# Designing a minibinder against a Bacillota DUF2922 protein

This site on a DUF2922 domain-containing protein from Bacillota poses a mixed chemical problem. Nonpolar side chains lie among charged residues and backbone groups, so a binder must cover greasy surface without leaving polar atoms unpaired. The structures here are computed, and every effect on binding is a prediction drawn from them rather than a measurement.

Target sequence, possibly one domain of the protein: MERTLQMLFRNQEERNVTVTVPDAREDLTAAEVEAVMNEIVARNIFRSSGGDLVAPVRAQVLSRQLDLLVEF

Starting 78-residue binder: DKIVDLLFDILVLIMKLFVNKKELTKKDKKELKKAAIKAYKRYLKKLKKSKNKKDANKAYEEFIKDVMSNFGFKITDD

Predicted complex (target, then binder):
């Protein structure tokens, strides 16, 4: 199963910036992700075309699964 | 330098989100720092060639994206 973590932030121009982590851990907790997102904002090293990241918005995991039905 | 150290700290935090990477090895940390330093050197070269604030900001943005993409992370703007 493929899991992609998407961490969404707001920049200074109130536009969204998404940081995407492929192959995210299956045992991630909301608390772990929240802590990382808060550190990203607090350390303030990410700069987008709309300025600095000022706040976390949300985080979500996109899960993809392929079930093989037939192979010849 | 200070920006490289801050970036390294954040990369360590993000790398712990990968499958089976709750703890990073010394080798993993060395590779992260090496990649960050290499990207920073490229950033400094572009910064020296920049002619205005817009070019300088773009160079910094590219620096961060370069480092993140080396480890499979994507940064996208809406």
């Amino acid at each position: 199963m493929e899991r992609t973590l998407q961490m969404l932030f707001r920049n200074q121009e109130e536009r969204n910036v998404t940081v995407t982590v492929p192959d995210a851990r299956e045992d991630l907790t909301a608390a772990e992700v929240e802590a990382v997102m808060n550190e990203i904002v607090a350390r303030n090293i990410f700069r987008s075309s709309g300025g600095d990241l000022v706040a976390p918005v949300r985080a979500q995991v996109l899960s993809r699964q392929l079930d093989l039905l037939v192979e010849f | 330098d200070k920006i490289v150290d801050l970036l390294f700290d954040i990369l360590v935090l993000i790398m712990k989100l990968f499958v089976n990477k709750k703890e990073l090895t010394k080798k993993d940390k060395k590779e992260l720092k090496k990649a960050a330093i290499k990207a920073y050197k490229r950033y400094l070269k572009k910064l020296k060639k920049s002619k205005n604030k817009k070019d300088a900001n773009k160079a910094y943005e590219e620096f961060i994206k370069d480092v993140m993409s080396n480890f499979g992370f994507k940064i996208t703007d809406d």

Each design edits the baseline, the best binder so far. Residues belong to the binder unless labeled as the target's.

## Design 1

With N to D at position 57, Y to S at 60, G to W at 72 and K to F at 74, predicted binding is weaker. In the baseline's third helix, N57 hydrogen-bonds to target R47 and Y60 rests against target I45 and R47. Losing that ring may matter, but the variant cannot be placed reliably, leaving the cause open.

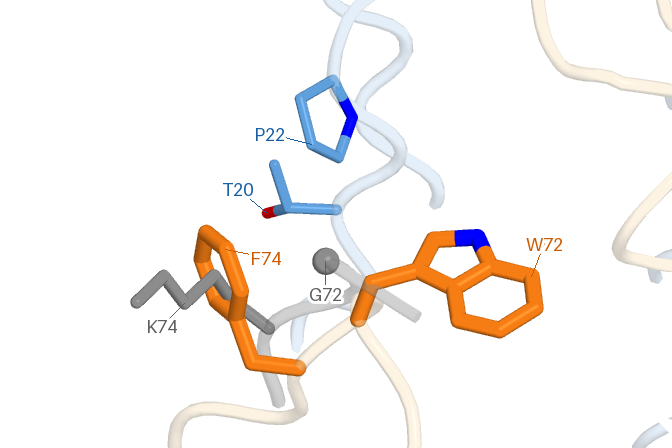
K to F at 74 and G to W at 72 near target T20 and P22, with old side chains gray, new ones orange and target residues blue. Here and below, any dashes link polar atoms that lie close in one sampled model; the discussion ignores those that don't recur across predictions.

## Design 2

F to W at position 18 and V to W at 19 leave predicted affinity about level. At the end of the first helix, W18 keeps the contact with target V21 and hydrogen-bonds to the backbone of target P22, while W19 reaches target R25. The larger rings bring no net benefit.

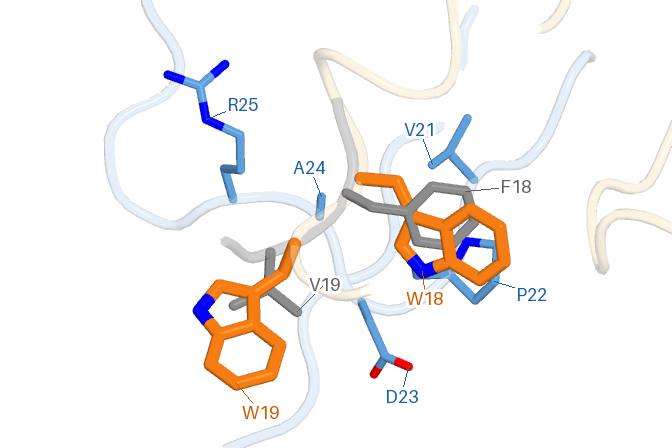
F to W at 18 and V to W at 19 beside target V21 through R25.

## Design 3

V to S at position 19 and K to E at 74 make little difference to the prediction. Loop position 19 keeps its backbone hydrogen bond with target D23, as does strand position 74 with target T20. Such bonds need no particular side chain, which may explain the tolerance.

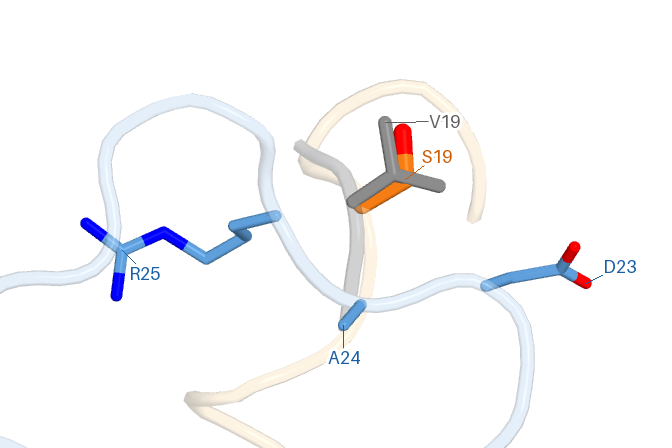
V to S at 19 near target D23, A24 and R25.

## Design 4

Combining L to V at position 6, K to E at 22, Y to M at 60 and F to D at 73 is disfavored by the calculation. L6 and Y60 originally cover target I45, and loop residue F73 covers target V21. Aspartate would suit that nonpolar neighbor poorly, though no dependable bound structure emerges to confirm this.

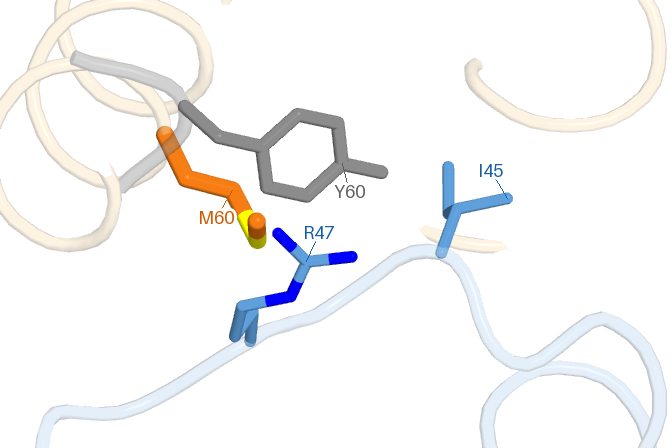
Y to M at 60, overlaid on the baseline pose, near target I45 and R47.

## Design 5

I to E at position 3 with F to N at 73 comes out behind in the prediction. The binding geometry is uncertain. Since I3 has no consistent target contact in the baseline, removing the F73 ring from target V21 is the likelier cause, although neither edit is tested alone.

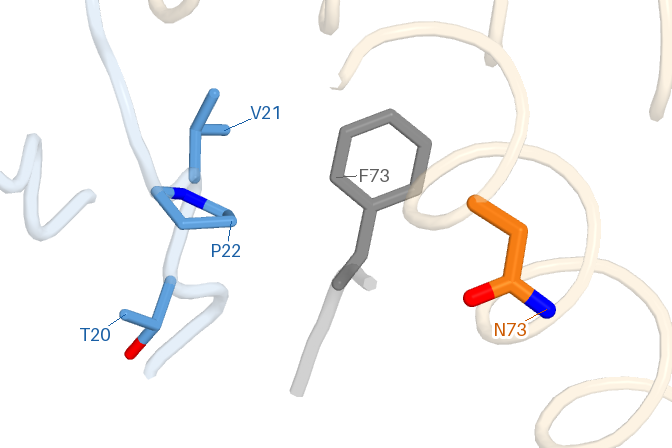
F to N at 73, overlaid on the baseline pose, near target T20, V21 and P22.

## Design 6

After F to L at position 18 and M to D at 68, predicted binding is much the same. L18 still meets target V21. Position 68, in the third helix, lets go of target F46, but F73 picks up that contact and perhaps compensates.

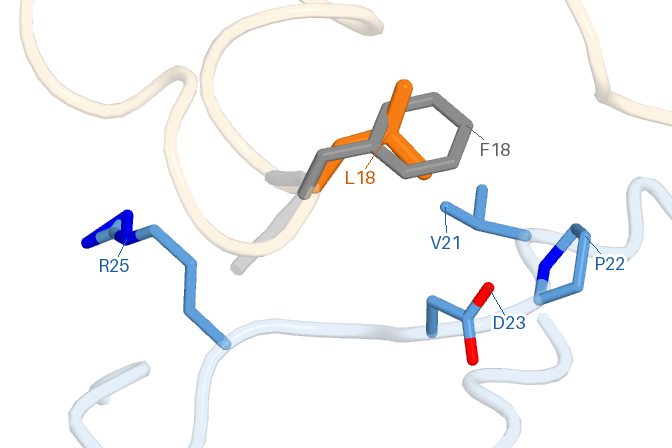
F to L at 18 beside target V21, P22, D23 and R25.

## Design 7

L to Y at position 7, F to Y at 18, N to H at 57 and M to F at 68 make predicted affinity fall. In the baseline these helical positions touch target I45, V21, R47 and F46, respectively. Every replacement is bulkier, so crowding is plausible, but there is no trustworthy complex to inspect.

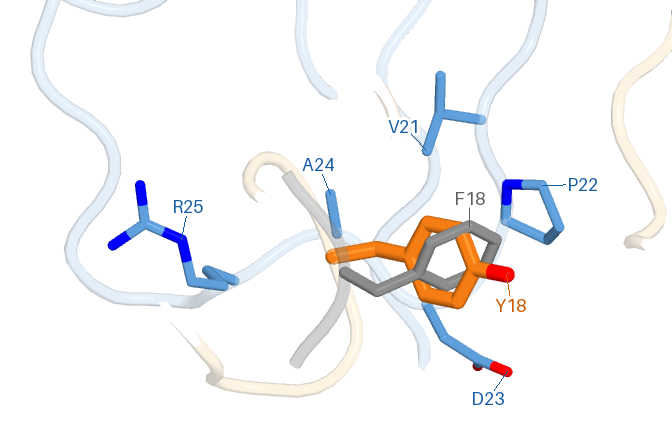
F to Y at 18 beside target V21 through R25.

## Design 8

With D to A at position 9 and L to M at 17, predicted affinity holds steady. The first helix gives up its salt bridge to target R43, while M17 adds target L5 to the pocket formed by target M7, V21, L28 and V36. Either the salt bridge matters little or the changes offset each other.

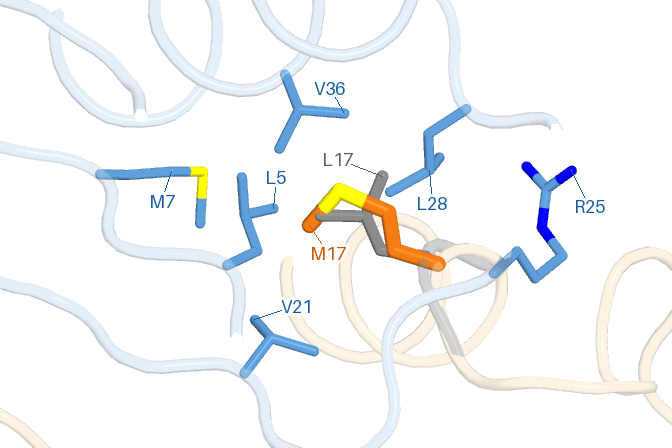
L to M at 17 among target L5, M7, V21, R25, L28 and V36.

## Design 9

I to L at position 10 and K to E at 74 make predicted binding far stronger, and both enter the baseline. I10 touches target I40, R43, I45 and F46, whereas L10 concentrates on target I40 and F46. E74 keeps its backbone bond.

Elsewhere, I3 reaches target I45, F18 reaches target L5, and a backbone hydrogen bond to target R25 passes from K16 to L17. This suggests that the first helix reseats. Leucine, which branches farther from the backbone, is the likelier driver, since the edit at 74 brings no evident gain in design 3.

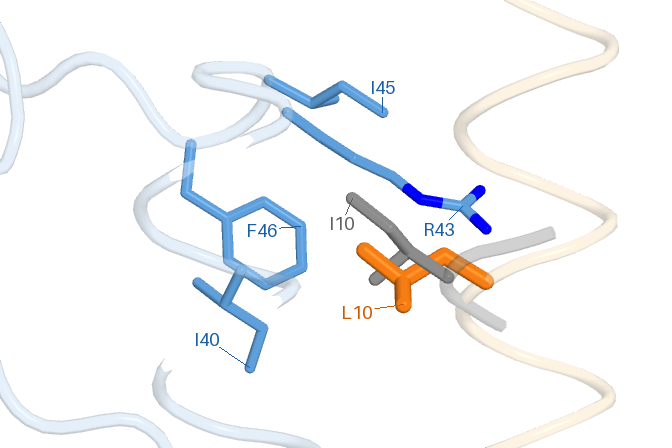
I to L at 10 against target I40, R43, I45 and F46.

## Design 10

With L to M at position 10 and I to M at 14, the modelled interface deteriorates. Both methionines touch more of the patch around target I40 and F46, yet L7 loses target F46 and F18 loses target L5. The longer chains may disturb how the helix sits.

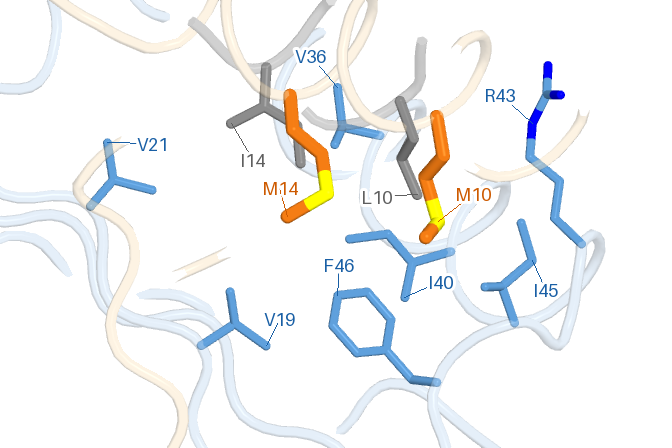
L to M at 10 and I to M at 14 near target I40, R43, I45 and F46.

## Design 11

L to R at position 17 and K to G at 22 come out ahead in the prediction and are carried forward. Position 17 keeps its backbone bond to target R25, and loop position 22 has no stable contact before or after. The benefit may be indirect: V19 now lies against target D23 and N20 hydrogen-bonds to it, perhaps because glycine frees the loop.

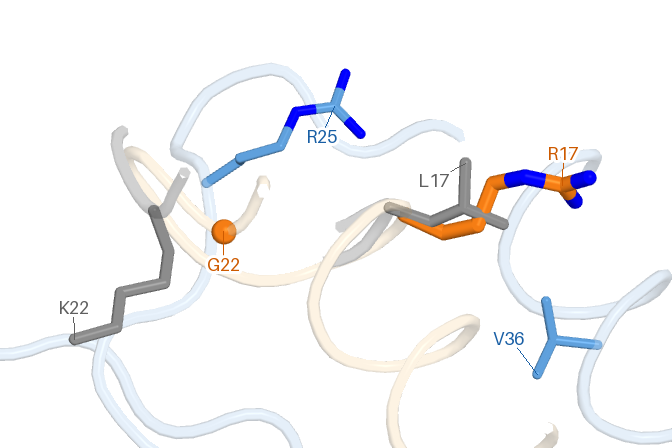
L to R at 17 and K to G at 22, with target R25 and V36.

## Design 12

L to D at position 10, R to W at 17, E to T at 61 and D to S at 78 weaken predicted binding. D10 forms a salt bridge with target R43 but abandons target I40 and F46, probably a poor trade on nonpolar surface. T61 also loses a hydrogen bond to target S49, so the cause may be shared. Positions 17 and 78 keep their backbone bonds.

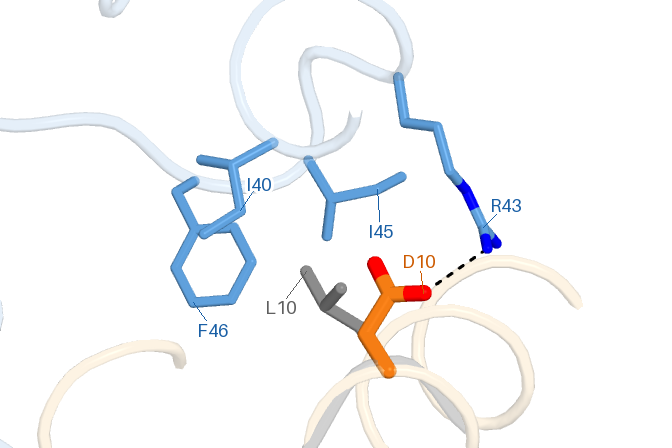
L to D at 10 against target I40, R43, I45 and F46.

## Design 13

For L to I at position 13 and R to V at 17, the calculation shows no clear preference. Position 13 only grazes target R43 either way, and valine preserves the backbone bond to target R25. Arginine's charge therefore seems dispensable.

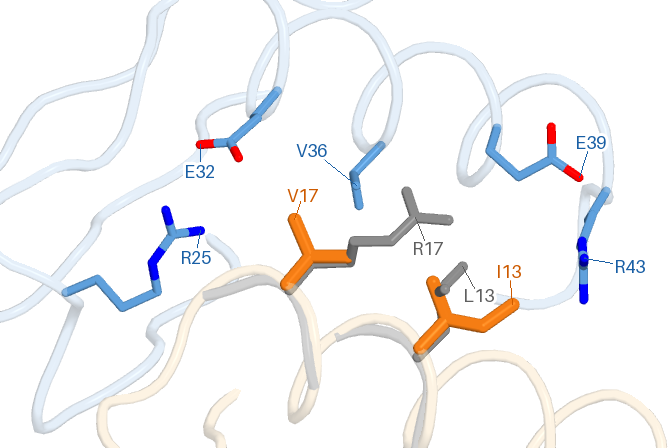
L to I at 13 and R to V at 17 near target R25, E32, V36, E39 and R43.

## Design 14

N to D at position 20 and G to E at 72 leave the modelled interface about as good. D20 loses some hydrogen bonding but keeps its backbone pairing with target D23. E72 puts a like charge near that same aspartate, apparently at little cost.

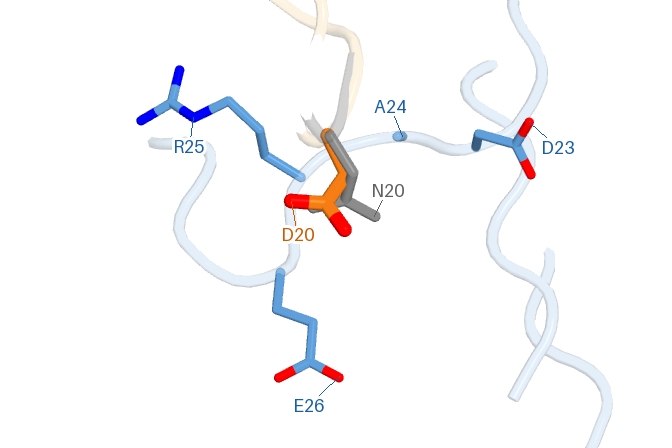
N to D at 20 beside target D23 through E26.

## Design 15

On changing I to V at position 3, F to L at 18, F to M at 73 and I to P at 75, predicted affinity falls. V3 loses target I45, L18 loses target L28 and E32, and M73 slips off target V21 and P22. In the strand, P75 gives up isoleucine's packing against target V17, V19 and F46. Any of these losses could contribute.

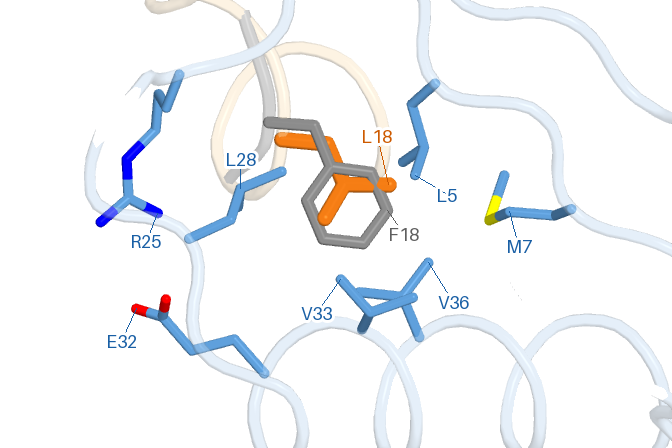
F to L at 18 among target L5, M7, L28, E32, V33 and V36.

## Design 16

L to R at position 6, M to F at 15, V to N at 19 and N to K at 20 are favored by the calculation and join the baseline. Where L6 only brushes the surface, R6 hydrogen-bonds to the backbone of target R43 and lies along target I45. N19 trades contact with target D23 for a bond to the backbone of target P22. K20 keeps the pairing with target D23, and F15 makes no lasting contact. The new bonds may help, but no edit is isolated.

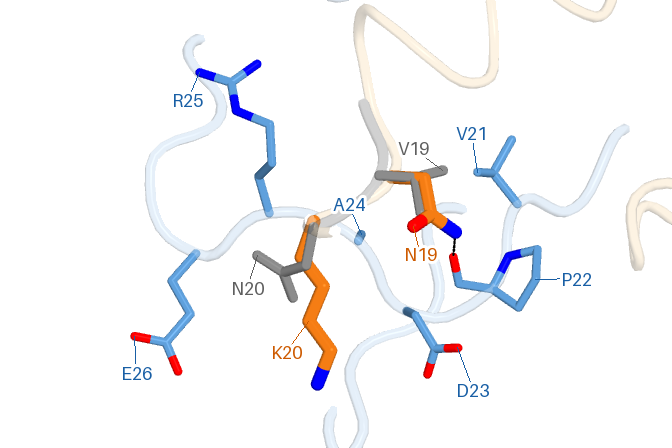
V to N at 19 and N to K at 20 beside target V21 through E26.

## Design 17

N to Q at position 57 and D to N at 78 barely move predicted affinity. Position 57 stays peripheral, and the terminal residue pairs with the backbone of target N16 whether or not its side chain is charged.

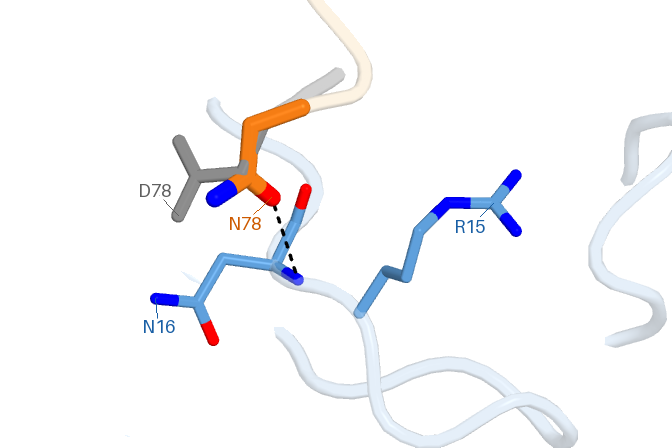
D to N at 78 near target R15 and N16.

## Design 18

N to Q at position 57 with E to V at 61 roughly ties the baseline in the prediction. Q57 makes no regular contact. V61 loses the hydrogen bond to target S49 but rests against target R47 and S48, which may compensate.

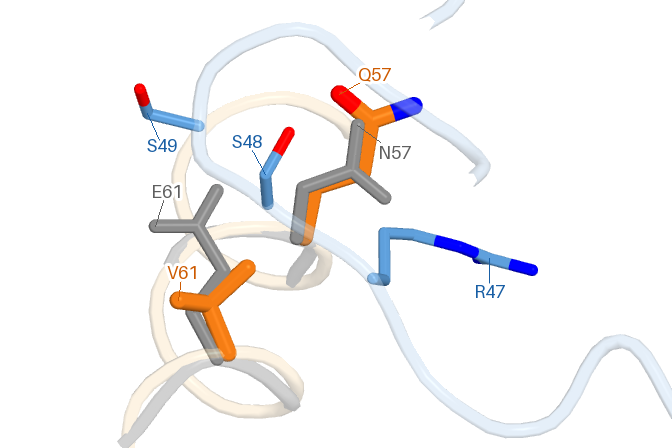
E to V at 61 and N to Q at 57 near target R47, S48 and S49.

## What this target wants

Design 16 is the best overall, with predicted binding far stronger than the start. It carries the edits of designs 9, 11 and 16.

Final sequence: DKIVDRLFDLLVLIFKRFNKKGELTKKDKKELKKAAIKAYKRYLKKLKKSKNKKDANKAYEEFIKDVMSNFGFEITDD

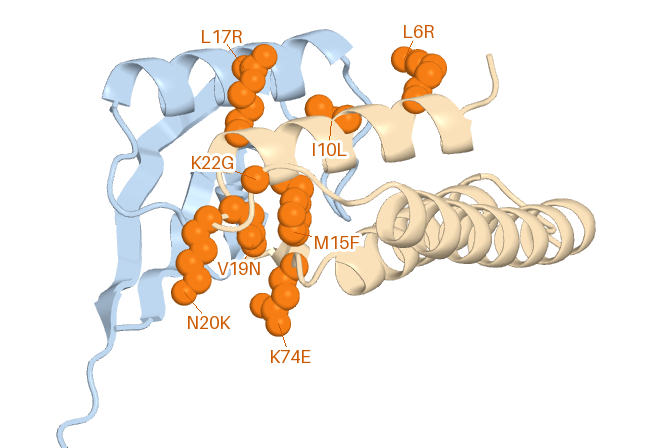
The final complex, with the target pale blue, the binder pale orange and side chains that differ from the start as orange spheres.

The predictions favor a closely fitting nonpolar helix face. I3, L7, L10, L11 and I14 together cover target I40, I45 and F46, with leucine at 10 in all the leading designs. F18 fills the pocket around target L5, M7, L28 and V36. Y60, F73 and I75 add aromatic or branched packing, and every design replacing one of them falls behind, though always alongside other edits.

Polar recognition runs largely through backbone: positions 74, 76 and 78 pair with target T20, T18 and N16, and position 20 with target D23. Side chains can vary at 17, 20, 74 and 78, while the favored combination has hydrogen-bond donors at 6 and 19 and glycine at 22.

The calculations disfavor combinations containing aspartate at 10, methionines at 10 and 14, polar residues at 73 or proline at 75. Extra bulk or an added salt bridge is no guarantee of stronger predicted binding, especially when it displaces existing nonpolar packing.